The target was an rRNA methyltransferase from Bacteroidota: MFVIEGLREIQWALEAGYVIGNLFYCEELISLQQLPAALQQNKLVIPVTREVFDKIAVRENSGGVVAVAQMNTHHLRDIKLSANPLLLVVEAVEKPGNLGALLRTADAAALDAVIICDPQTDFYNPNVIRSSVGTLFTVPVASATSEETLTWLKKNNINIFTTYLKGSRVYHQENYQGPSAIVMGTEATGLSDVWVKNSQHHIIIPMRGKIDSMNVSTAAAVVVFEAVRQRSLNS

The starting design was a 78-residue minibinder: MDKKERKKLDKKIEKLEKILDEIAELNKKAPDDKIASVLKQLRKLKKSIRKNPKRAEYDIFVAMALAEWLLEKAKKAN

This is the structural model for those sequences.
């Protein structure tokens, strides 16, 4: 079970097939008729006073709703790949804000999935849900080890592009028009050797100033939307 | 999680368990289906907190606030 705050987040969770246990709404802030239609006749939906709601809500702007929901499973085998998949793989992401921003990027690019390898944070963390703006529920998400993910990518004939400081090619010189997985590590640790040793393509975003790296979510967006740009040229 | 943080979490979980047990006793005396449904969800949330320590601080805060509210409702029903 996990907690969801916010009407949009709850609605997207329902659309993604999450089972909502109890939902608590503040009658002063939102009416029953403003809730998703599936919940309006549900005995598990409970009105609360403003005083009670203020004690339950952690977020400054939750829109007057809080729900308890059942966590889903996030197996690699549950991912439904398109004919020409584009994936984001993130190893050892530690900060909920970075994970949330990566999910926003993945949703905006309409990626086939985000795969979180060896996670260092629970992606049902409310800071992930908030920073993703609810896209945790709109993007197909799986969790696995890096080794499991490597095996799965190879089995599905997906080309692997790892971001690596000693990369042999500038990111935009690679071809992302076929089945592609873009693999990111954290700023602190980078990618583990298993990824570098087992990928066909090593890419770099050239830094032109004094800093030697950019934020992982920003770097991911640069590479992902270059891939989207290339793929749009074939339409 | 270090040893001190785990002990602090375990004490909060024990406090939550005590509140949920009191609600259960009160609901036996004056049964209410809405109280029973919320109690069931809070027990599931409590179990999940033990399995997910990286979000436990947030989830235990919400669980405690809901449990205290539900206890008040169960007392008024009696």
């Amino acid at each position: 079970m996990f907690v969801i705050e916010g009407l949009r987040e709850i609605q997207w969770a329902l659309e993604a097939g999450y089972v909502i246990g109890n939902l608590f709404y503040c009658e002063e802030l939102i009416s029953l008729q403003q809730l998703p239609a599936a919940l309006q006749q549900n005995k598990l939906v409970i009105p609360v006073t403003r005083e009670v709601f203020d004690k339950i809500a952690v977020r400054e702007n939750s829109g007057g709703v809080v729900a308890v929901a059942q966590m889903n499973t996030h197996h690699l085998r549950d991912i439904k790949l398109s004919a020409n998949p584009l994936l984001l793989v993130v190893e050892a992401v530690e900060k909920p804000g970075n994970l949330g921003a990566l999910l926003r990027t993945a949703d905006a690019a309409a990626l086939d999935a985000v795969i979180i390898c060896d996670p260092q944070t629970d992606f049902y963390n409310p800071n992930v849900i908030r920073s993703s703006v609810g896209t945790l529920f709109t993007v197909p998400v799986a969790s696995a080890t890096s080794e499991e993910t490597l095996t799965w990518l190879k089995k599905n004939n997906i080309n692997i592009f790892t971001t690596y400081l000693k990369g042999s090619r500038v990111y935009h010189q690679e071809n992302y028009q076929g089945p592609s997985a873009i693999v990111m590590g954290t700023e602190a640790t980078g990618l583990s050797d298993v990824w570098v040793k087992n990928s066909q393509h090593h890419i770099i975003i050239p830094m032109r100033g004094k800093i030697d790296s950019m934020n992982v979510s920003t770097a991911a967006a640069v590479v992902v939307f270059e891939a989207v740009r290339q793929r749009s040229l074939n339409s | 999680m270090d040893k001190k943080e785990r002990k602090k979490l375990d004490k909060k979980i024990e406090k939550l368990e005590k509140i949920l047990d009191e609600i259960a006793e009160l609901n036996k005396k004056a049964p209410d289906d809405k109280i029973a449904s919320v109690l069931k969800q809070l027990r599931k949330l409590k179990k999940s907190i033990r399995k997910n320590p990286k979000r436990a601080e947030y989830d235990i805060f919400v669980a405690m606030a809901l449990a205290e509210w539900l206890l008040e409702k169960a007392k008024k029903a009696n």

Binder helices 2 and 3 covered a hydrophobic surface that included target Met1, Val3, Phe24, Ile46 and Ile56. The loop between them met a polar patch around target Asp122 and Asn125. All structures and outcomes here were computed predictions, with no experimental check.

## Variant 1: V38L/L66F

Binder Val38 (helix 2) and Leu66 (helix 3) both rested on target Phe24, and Leu66 also met target Ile56. V38L/L66F was expected to lower affinity and was dropped. The variant could not be placed reliably; the larger side chains may have crowded Phe24.

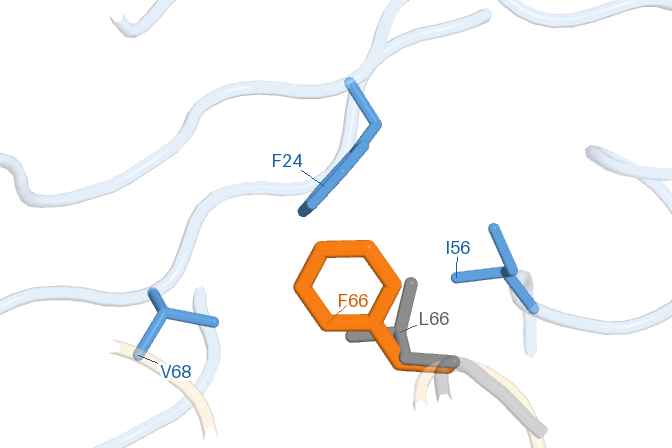
L66F overlaid on the earlier pose near target Phe24 and Ile56, with the old side chain gray, the new one orange and target residues blue. Throughout, dashed lines are the polar contacts of just the one model drawn; the discussion ignores those that don't recur across predictions.

## Variant 2: K54E/R55M

In the binder loop, Lys54 hydrogen-bonded to the target's Gln120 backbone, while Arg55 formed a salt bridge with target Asp122. Predicted engagement was reduced by K54E/R55M, which was set aside. No dependable pose emerged. Loss of the salt bridge was a plausible cause, although the edits were not separated here.

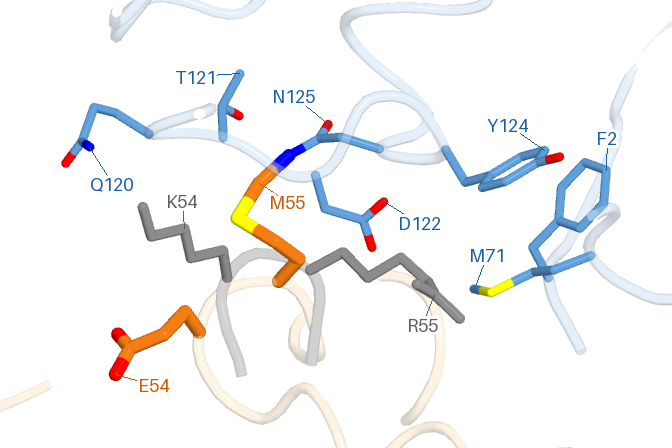
K54E/R55M near target Gln120, Asp122, Tyr124 and Asn125.

## Variant 3: K54D

This edit replaced only binder Lys54, the partner of target Gln120. Per the model, K54D greatly enhanced recognition, and it entered the working design. Asp54 lay against target Asp122 and hydrogen-bonded to its backbone and to target Asn125. The gain may have owed more to removing a long, positive side chain beside binder Arg55 than to these new bonds.

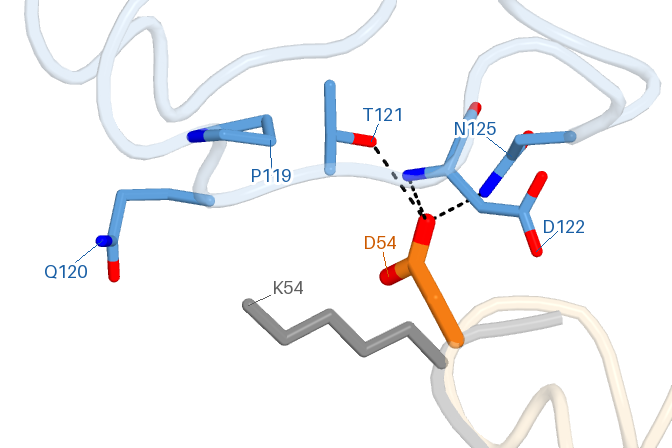
K54D near target Gln120, Asp122 and Asn125.

## Variant 4: L45I/F61Q

Binder Leu45 (helix 2) contacted target Met1 and Val3, and binder Phe61 (helix 3) covered target Val58. L45I/F61Q was predicted to outperform the working design and replaced it. Ile45 met target Met1 and Val68, while Gln61 only grazed target Lys55 and Val58. A polar residue may have suited position 61, but the contacts did not clearly explain the gain.

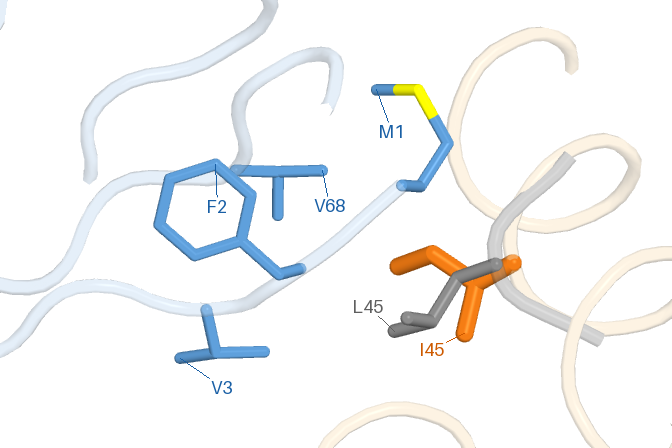
L45I near target Met1, Val3 and Val68.

## Variant 5: Q41M/I45A

On binder helix 2, Gln41 leaned on target Asn22, and Ile45 on target Met1 and Val68. The computed result for Q41M/I45A was a large loss in affinity, so neither edit was kept. The binding pose was uncertain. Alanine probably left a hydrophobic gap, and methionine removed a polar group near Asn22.

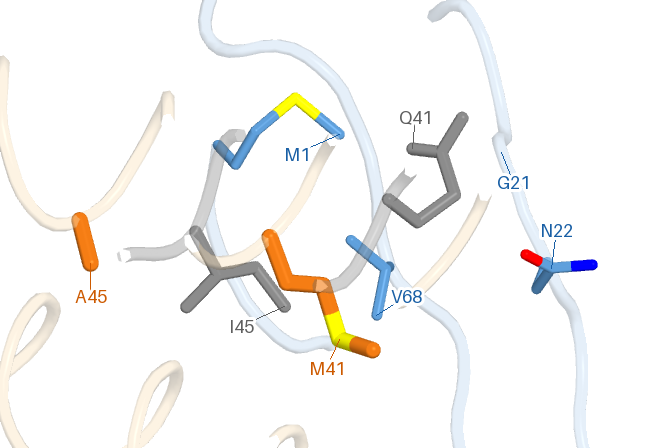
Q41M/I45A overlaid on the earlier pose near target Met1, Asn22 and Val68.

## Variant 6: S48T/L66H

Binder Ser48 (helix 2) now only brushed target Met1, whereas binder Leu66 sat against target Phe24 and Ile56. S48T/L66H was expected to lower affinity and was rejected. Thr48 remained marginal. His66 kept leucine's partners and bonded to the Ile56 backbone, but binder Ser37 and Val38 lost their holds on target Asn22 and Phe24. A polar ring may have fitted this hydrophobic patch poorly.

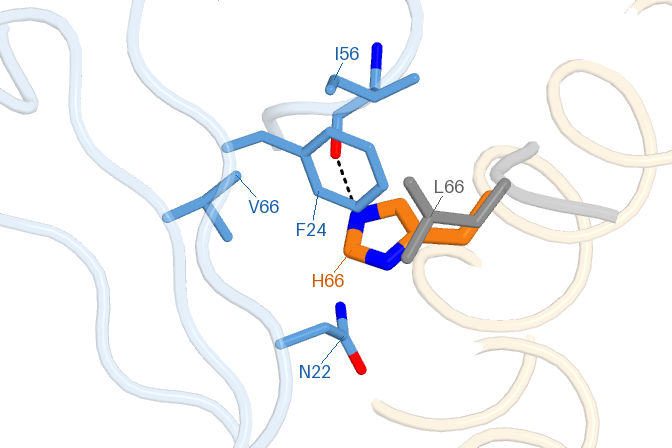
L66H near target Phe24, Ile56 and Val66.

## Variant 7: K34R

Binder Lys34 (helix 2) made glancing contact with target Lys43 and Ile46. With K34R, modelled engagement was comparable to that of the working design, which stayed unchanged. Arg34 also skimmed target Val45 and Pro47, and a swap that preserved charge at the periphery probably mattered little.

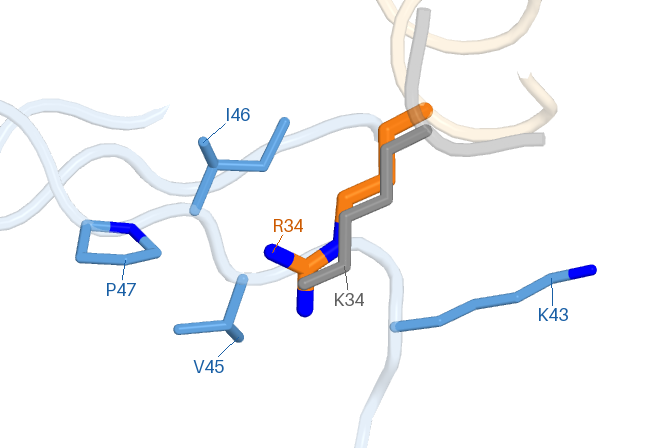
K34R near target Lys43, Val45, Ile46 and Pro47.

## Variant 8: R55M

Besides pairing with target Asp122, binder Arg55 bonded to the target's Met1 backbone and contacted its Phe2, Tyr124 and Asn125. Per the model, R55M severely impaired recognition, so arginine stayed. No reliable complex was obtained. This isolated edit suggested that a long hydrophobic chain could not replace arginine's charge and hydrogen bonding.

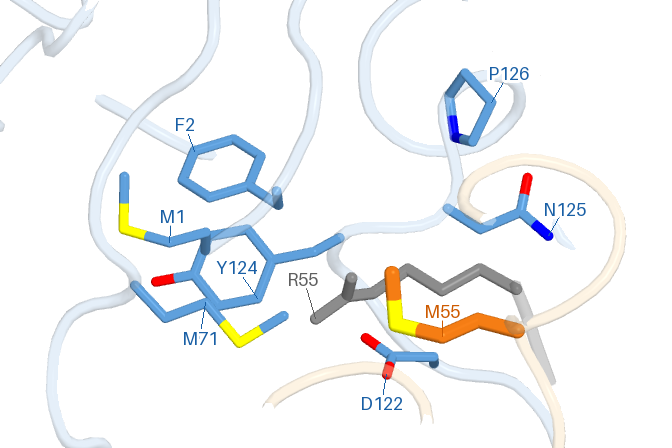
R55M near target Met1, Asp122, Tyr124 and Asn125.

## Variant 9: Q41T/I45L

Binder Gln41 adjoined target Asn22, and binder Ile45 touched target Met1 and Val68. Q41T/I45L was predicted to bind better and became the working design. Thr41 hydrogen-bonded to Asn22 and nestled against target Gly21 and Val68. The restored Leu45 kept isoleucine's partners, and binder Ser48 regained a bond to the Met1 backbone. Threonine's hydroxyl and methyl groups may have suited this mixed surface, though neither edit could be credited alone.

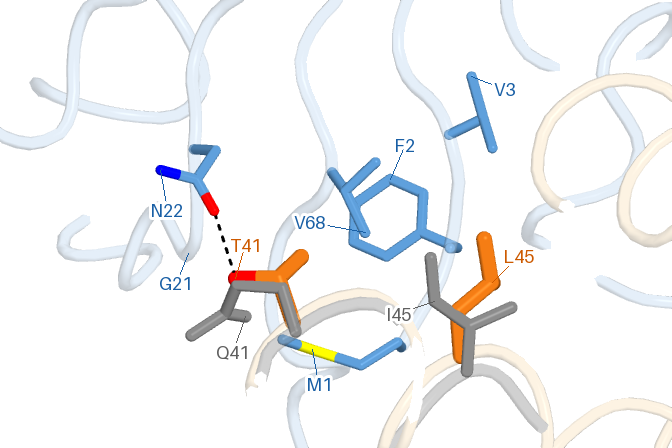
Q41T/I45L near target Met1, Gly21, Asn22 and Val68.

## Variant 10: S48Y/D59I

Binder Ser48 bonded to the target's Met1 backbone, while binder Asp59 (helix 3) scarcely reached target Met1 and Val3. The prediction for S48Y/D59I was a large drop in affinity, and it was discarded. Tyr48 reached target Met71 and bonded to target Asp122, which lost its contacts with binder Asp54. Ile59 remained peripheral. The bulky tyrosine may have displaced the binder loop.

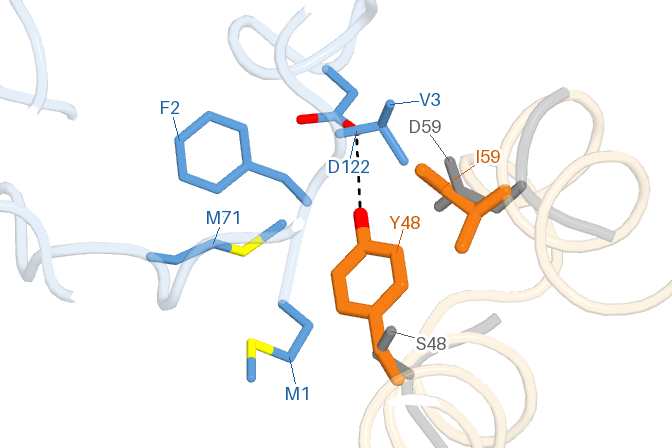
S48Y/D59I near target Met1, Val3, Met71 and Asp122.

## Variant 11: K44N/S48K

Lys44 and Ser48 of binder helix 2 both engaged target Met1. K44N/S48K was expected to lower affinity sharply and was not retained. Asn44 still touched Met1, but Lys48 traded the backbone bond for contact with target Met71 and a salt bridge to target Asp122. Binder Asp54 lost its bond to Asp122, suggesting that the new charge pair disturbed a better arrangement.

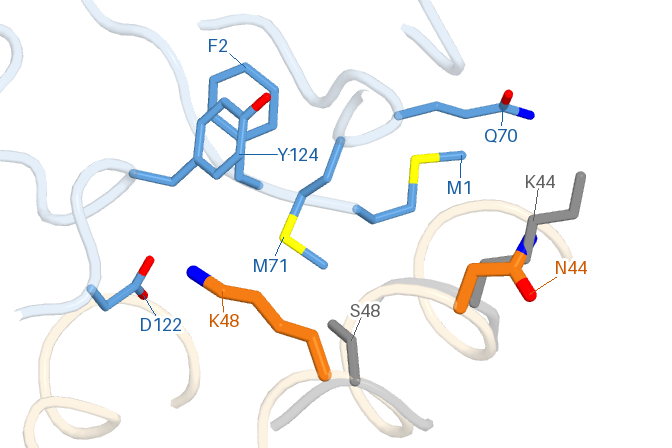
K44N/S48K near target Met1, Met71 and Asp122.

## Variant 12: V38Y/V62M

Binder Val38 lay on target Phe24 and Ile46, and binder Val62 (helix 3) on target Val3 and Ile56. Predicted engagement was greatly reduced by V38Y/V62M, so both valines stayed. Met62 kept its neighbors and added target Val66. Tyr38 exchanged Phe24 for target Asn22, which lost its bond to binder Ser37. The ring may have been too large, although methionine could have contributed.

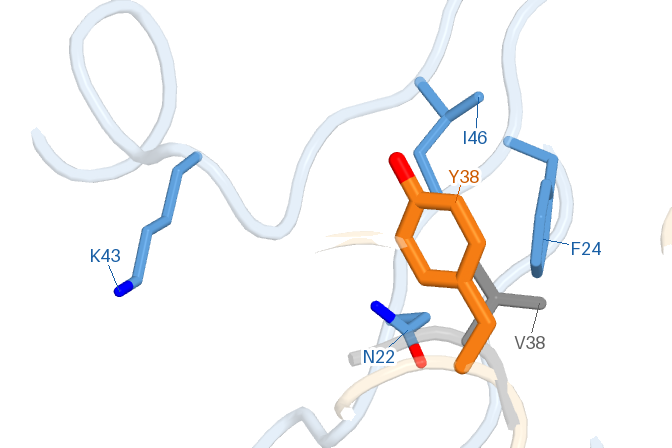
V38Y near target Asn22, Phe24 and Ile46.

## Variant 13: D54N/L66M

Binder Asp54 bonded to target Asp122 and Asn125, while binder Leu66 contacted target Phe24 and Ile56. Per the model, D54N/L66M probably left recognition intact, and the working design stood. Asn54 still touched Asp122 and bonded to Asn125; Met66 kept leucine's contacts and added target Val68. Position 54 apparently needed no negative charge, and position 66 seemed to accept a flexible hydrophobic chain.

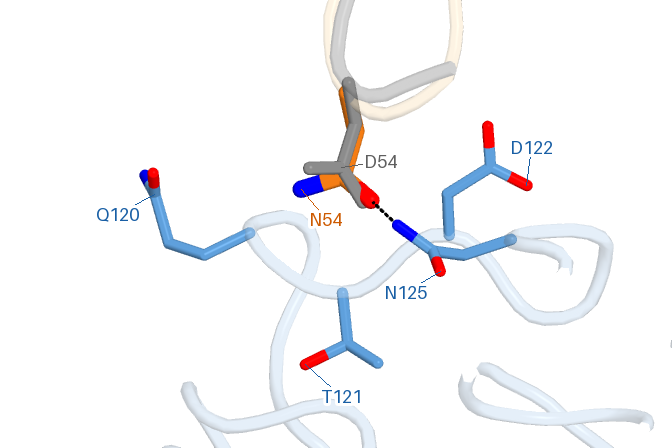
D54N near target Asp122 and Asn125.

## Variant 14: K34R/V62L

Binder Lys34 now rested on target Ile46, and binder Val62 on target Val3 and Ile56. K34R/V62L was predicted to match the working design and was not adopted. Both new side chains kept the same partners, probably because their chemistry was conserved.

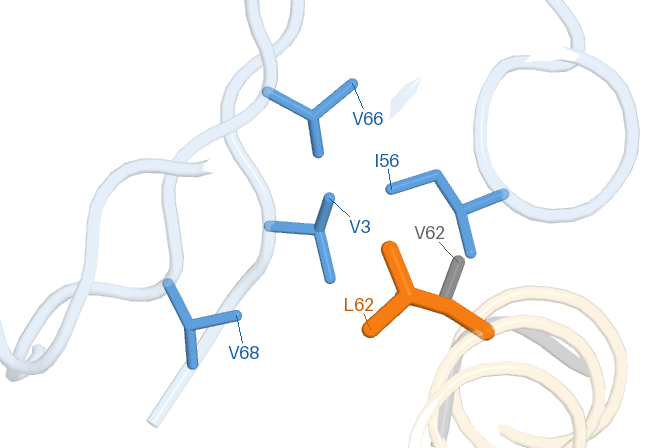
V62L near target Val3 and Ile56.

## Variant 15: S37F/A65D

Binder Ser37 (helix 2) hydrogen-bonded to target Asn22, and binder Ala65 (helix 3) touched target Lys55. Modelling of S37F/A65D indicated no real difference in affinity, and the working design was kept. Phe37 gave up the bond but lay against target Lys43 and Leu44, while Asp65 stayed on Lys55. New packing may have offset the lost bond.

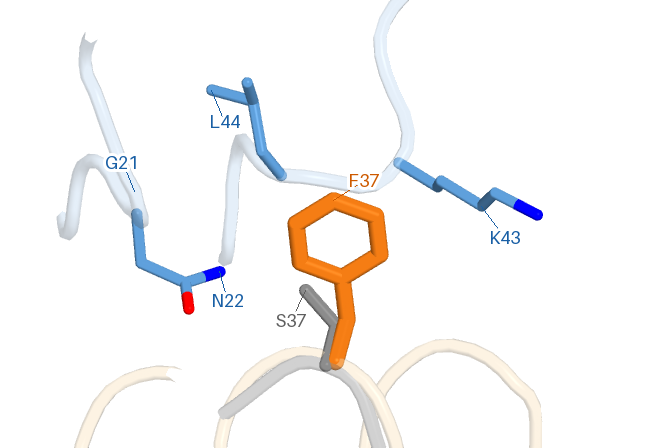
S37F near target Asn22, Lys43 and Leu44.

## Variant 16: D59Y/L66V

Binder Asp59 lightly touched target Met1 and Val3, and binder Leu66 spanned target Phe24 and Ile56. D59Y/L66V was expected to lower affinity and was dropped. Tyr59 contacted target Phe2 and Val3 and bonded to the latter's backbone. However, Val66 no longer reached Ile56, and binder Asp54 parted from target Asp122. These losses may have outweighed the additions.

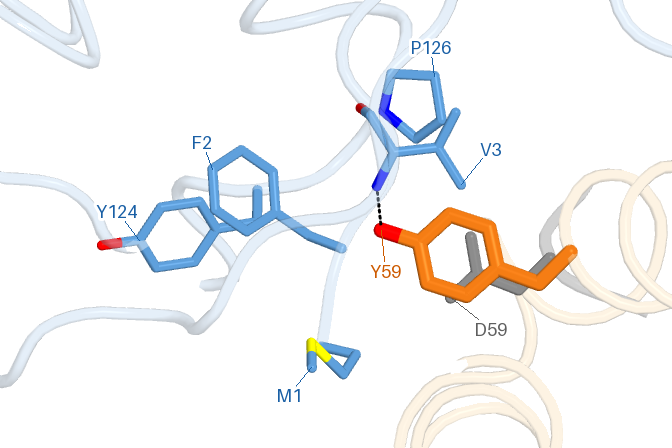
D59Y near target Met1, Phe2 and Val3.

## Variant 17: L45F/D54A

Binder Leu45 met target Met1 and Val68, and binder Asp54 bonded to target Asp122 and Asn125. Computed engagement with L45F/D54A was comparable to that of the working design, which was retained. Phe45 added target Val3, while Ala54 kept only faint contacts. Either the aspartate's bonds were dispensable or the extra packing compensated for them.

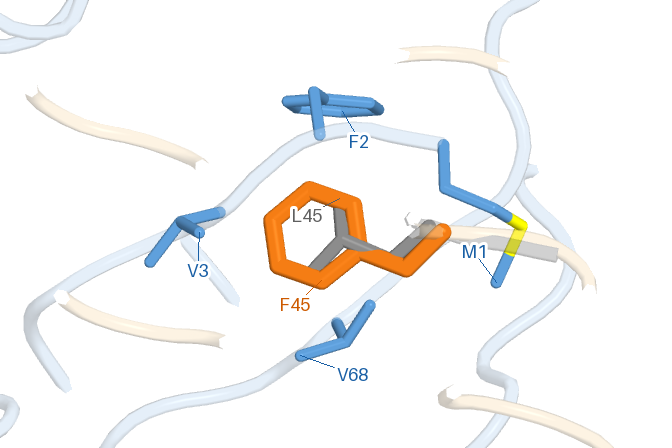
L45F near target Met1, Val3 and Val68.

## The best design and the target's preferences

The best design was variant 9, which carried Q41T/K54D/F61Q relative to the start and was predicted to bind far better, with a confidently modelled interface: MDKKERKKLDKKIEKLEKILDEIAELNKKAPDDKIASVLKTLRKLKKSIRKNPDRAEYDIQVAMALAEWLLEKAKKAN

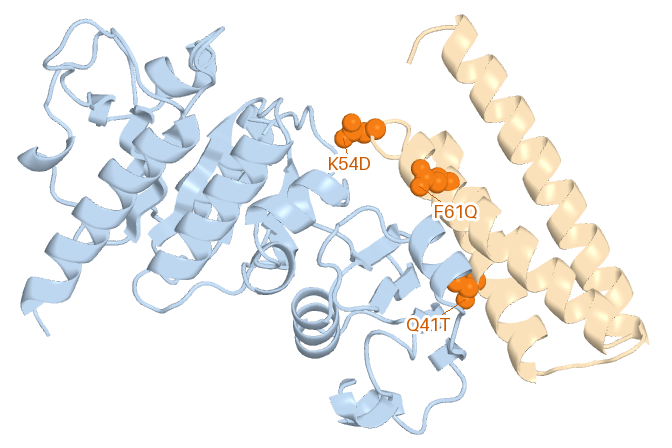
The whole final complex, with the target pale blue, the binder pale orange and the side chains changed by Q41T/K54D/F61Q as orange spheres.

The predictions most clearly favored arginine at binder position 55, facing target Asp122, and a short residue in place of lysine at 54. Aspartate there gave a large gain alone, while asparagine and alanine were tolerated in paired edits.

Across the hydrophobic surface, they favored moderately sized nonpolar binder side chains: valine at 38 against target Phe24, valine or leucine at 62 against target Val3 and Ile56, and leucine or methionine at 66 against target Phe24 and Ile56. Binder position 45 accepted leucine, isoleucine or phenylalanine beside target Met1 and Val68. Binder Tyr58, bonded to target Glu5, and binder Trp69, against target Ile46, Val48 and Val52, also formed part of the interface but were never varied.

The favored polar binder residues were Thr41, bonded to target Asn22, and Ser48 and Gln61, bonded in the final model to the backbones of target Met1 and Lys55, respectively. Binder positions 34, 37 and 65 tolerated the changes tried.

The predictions argued against losing binder Arg55. On the weaker evidence of paired edits, they also disfavored larger residues at binder positions 38 and 48, alanine at 45, and phenylalanine, histidine or valine at 66, even where a new hydrogen bond or salt bridge formed.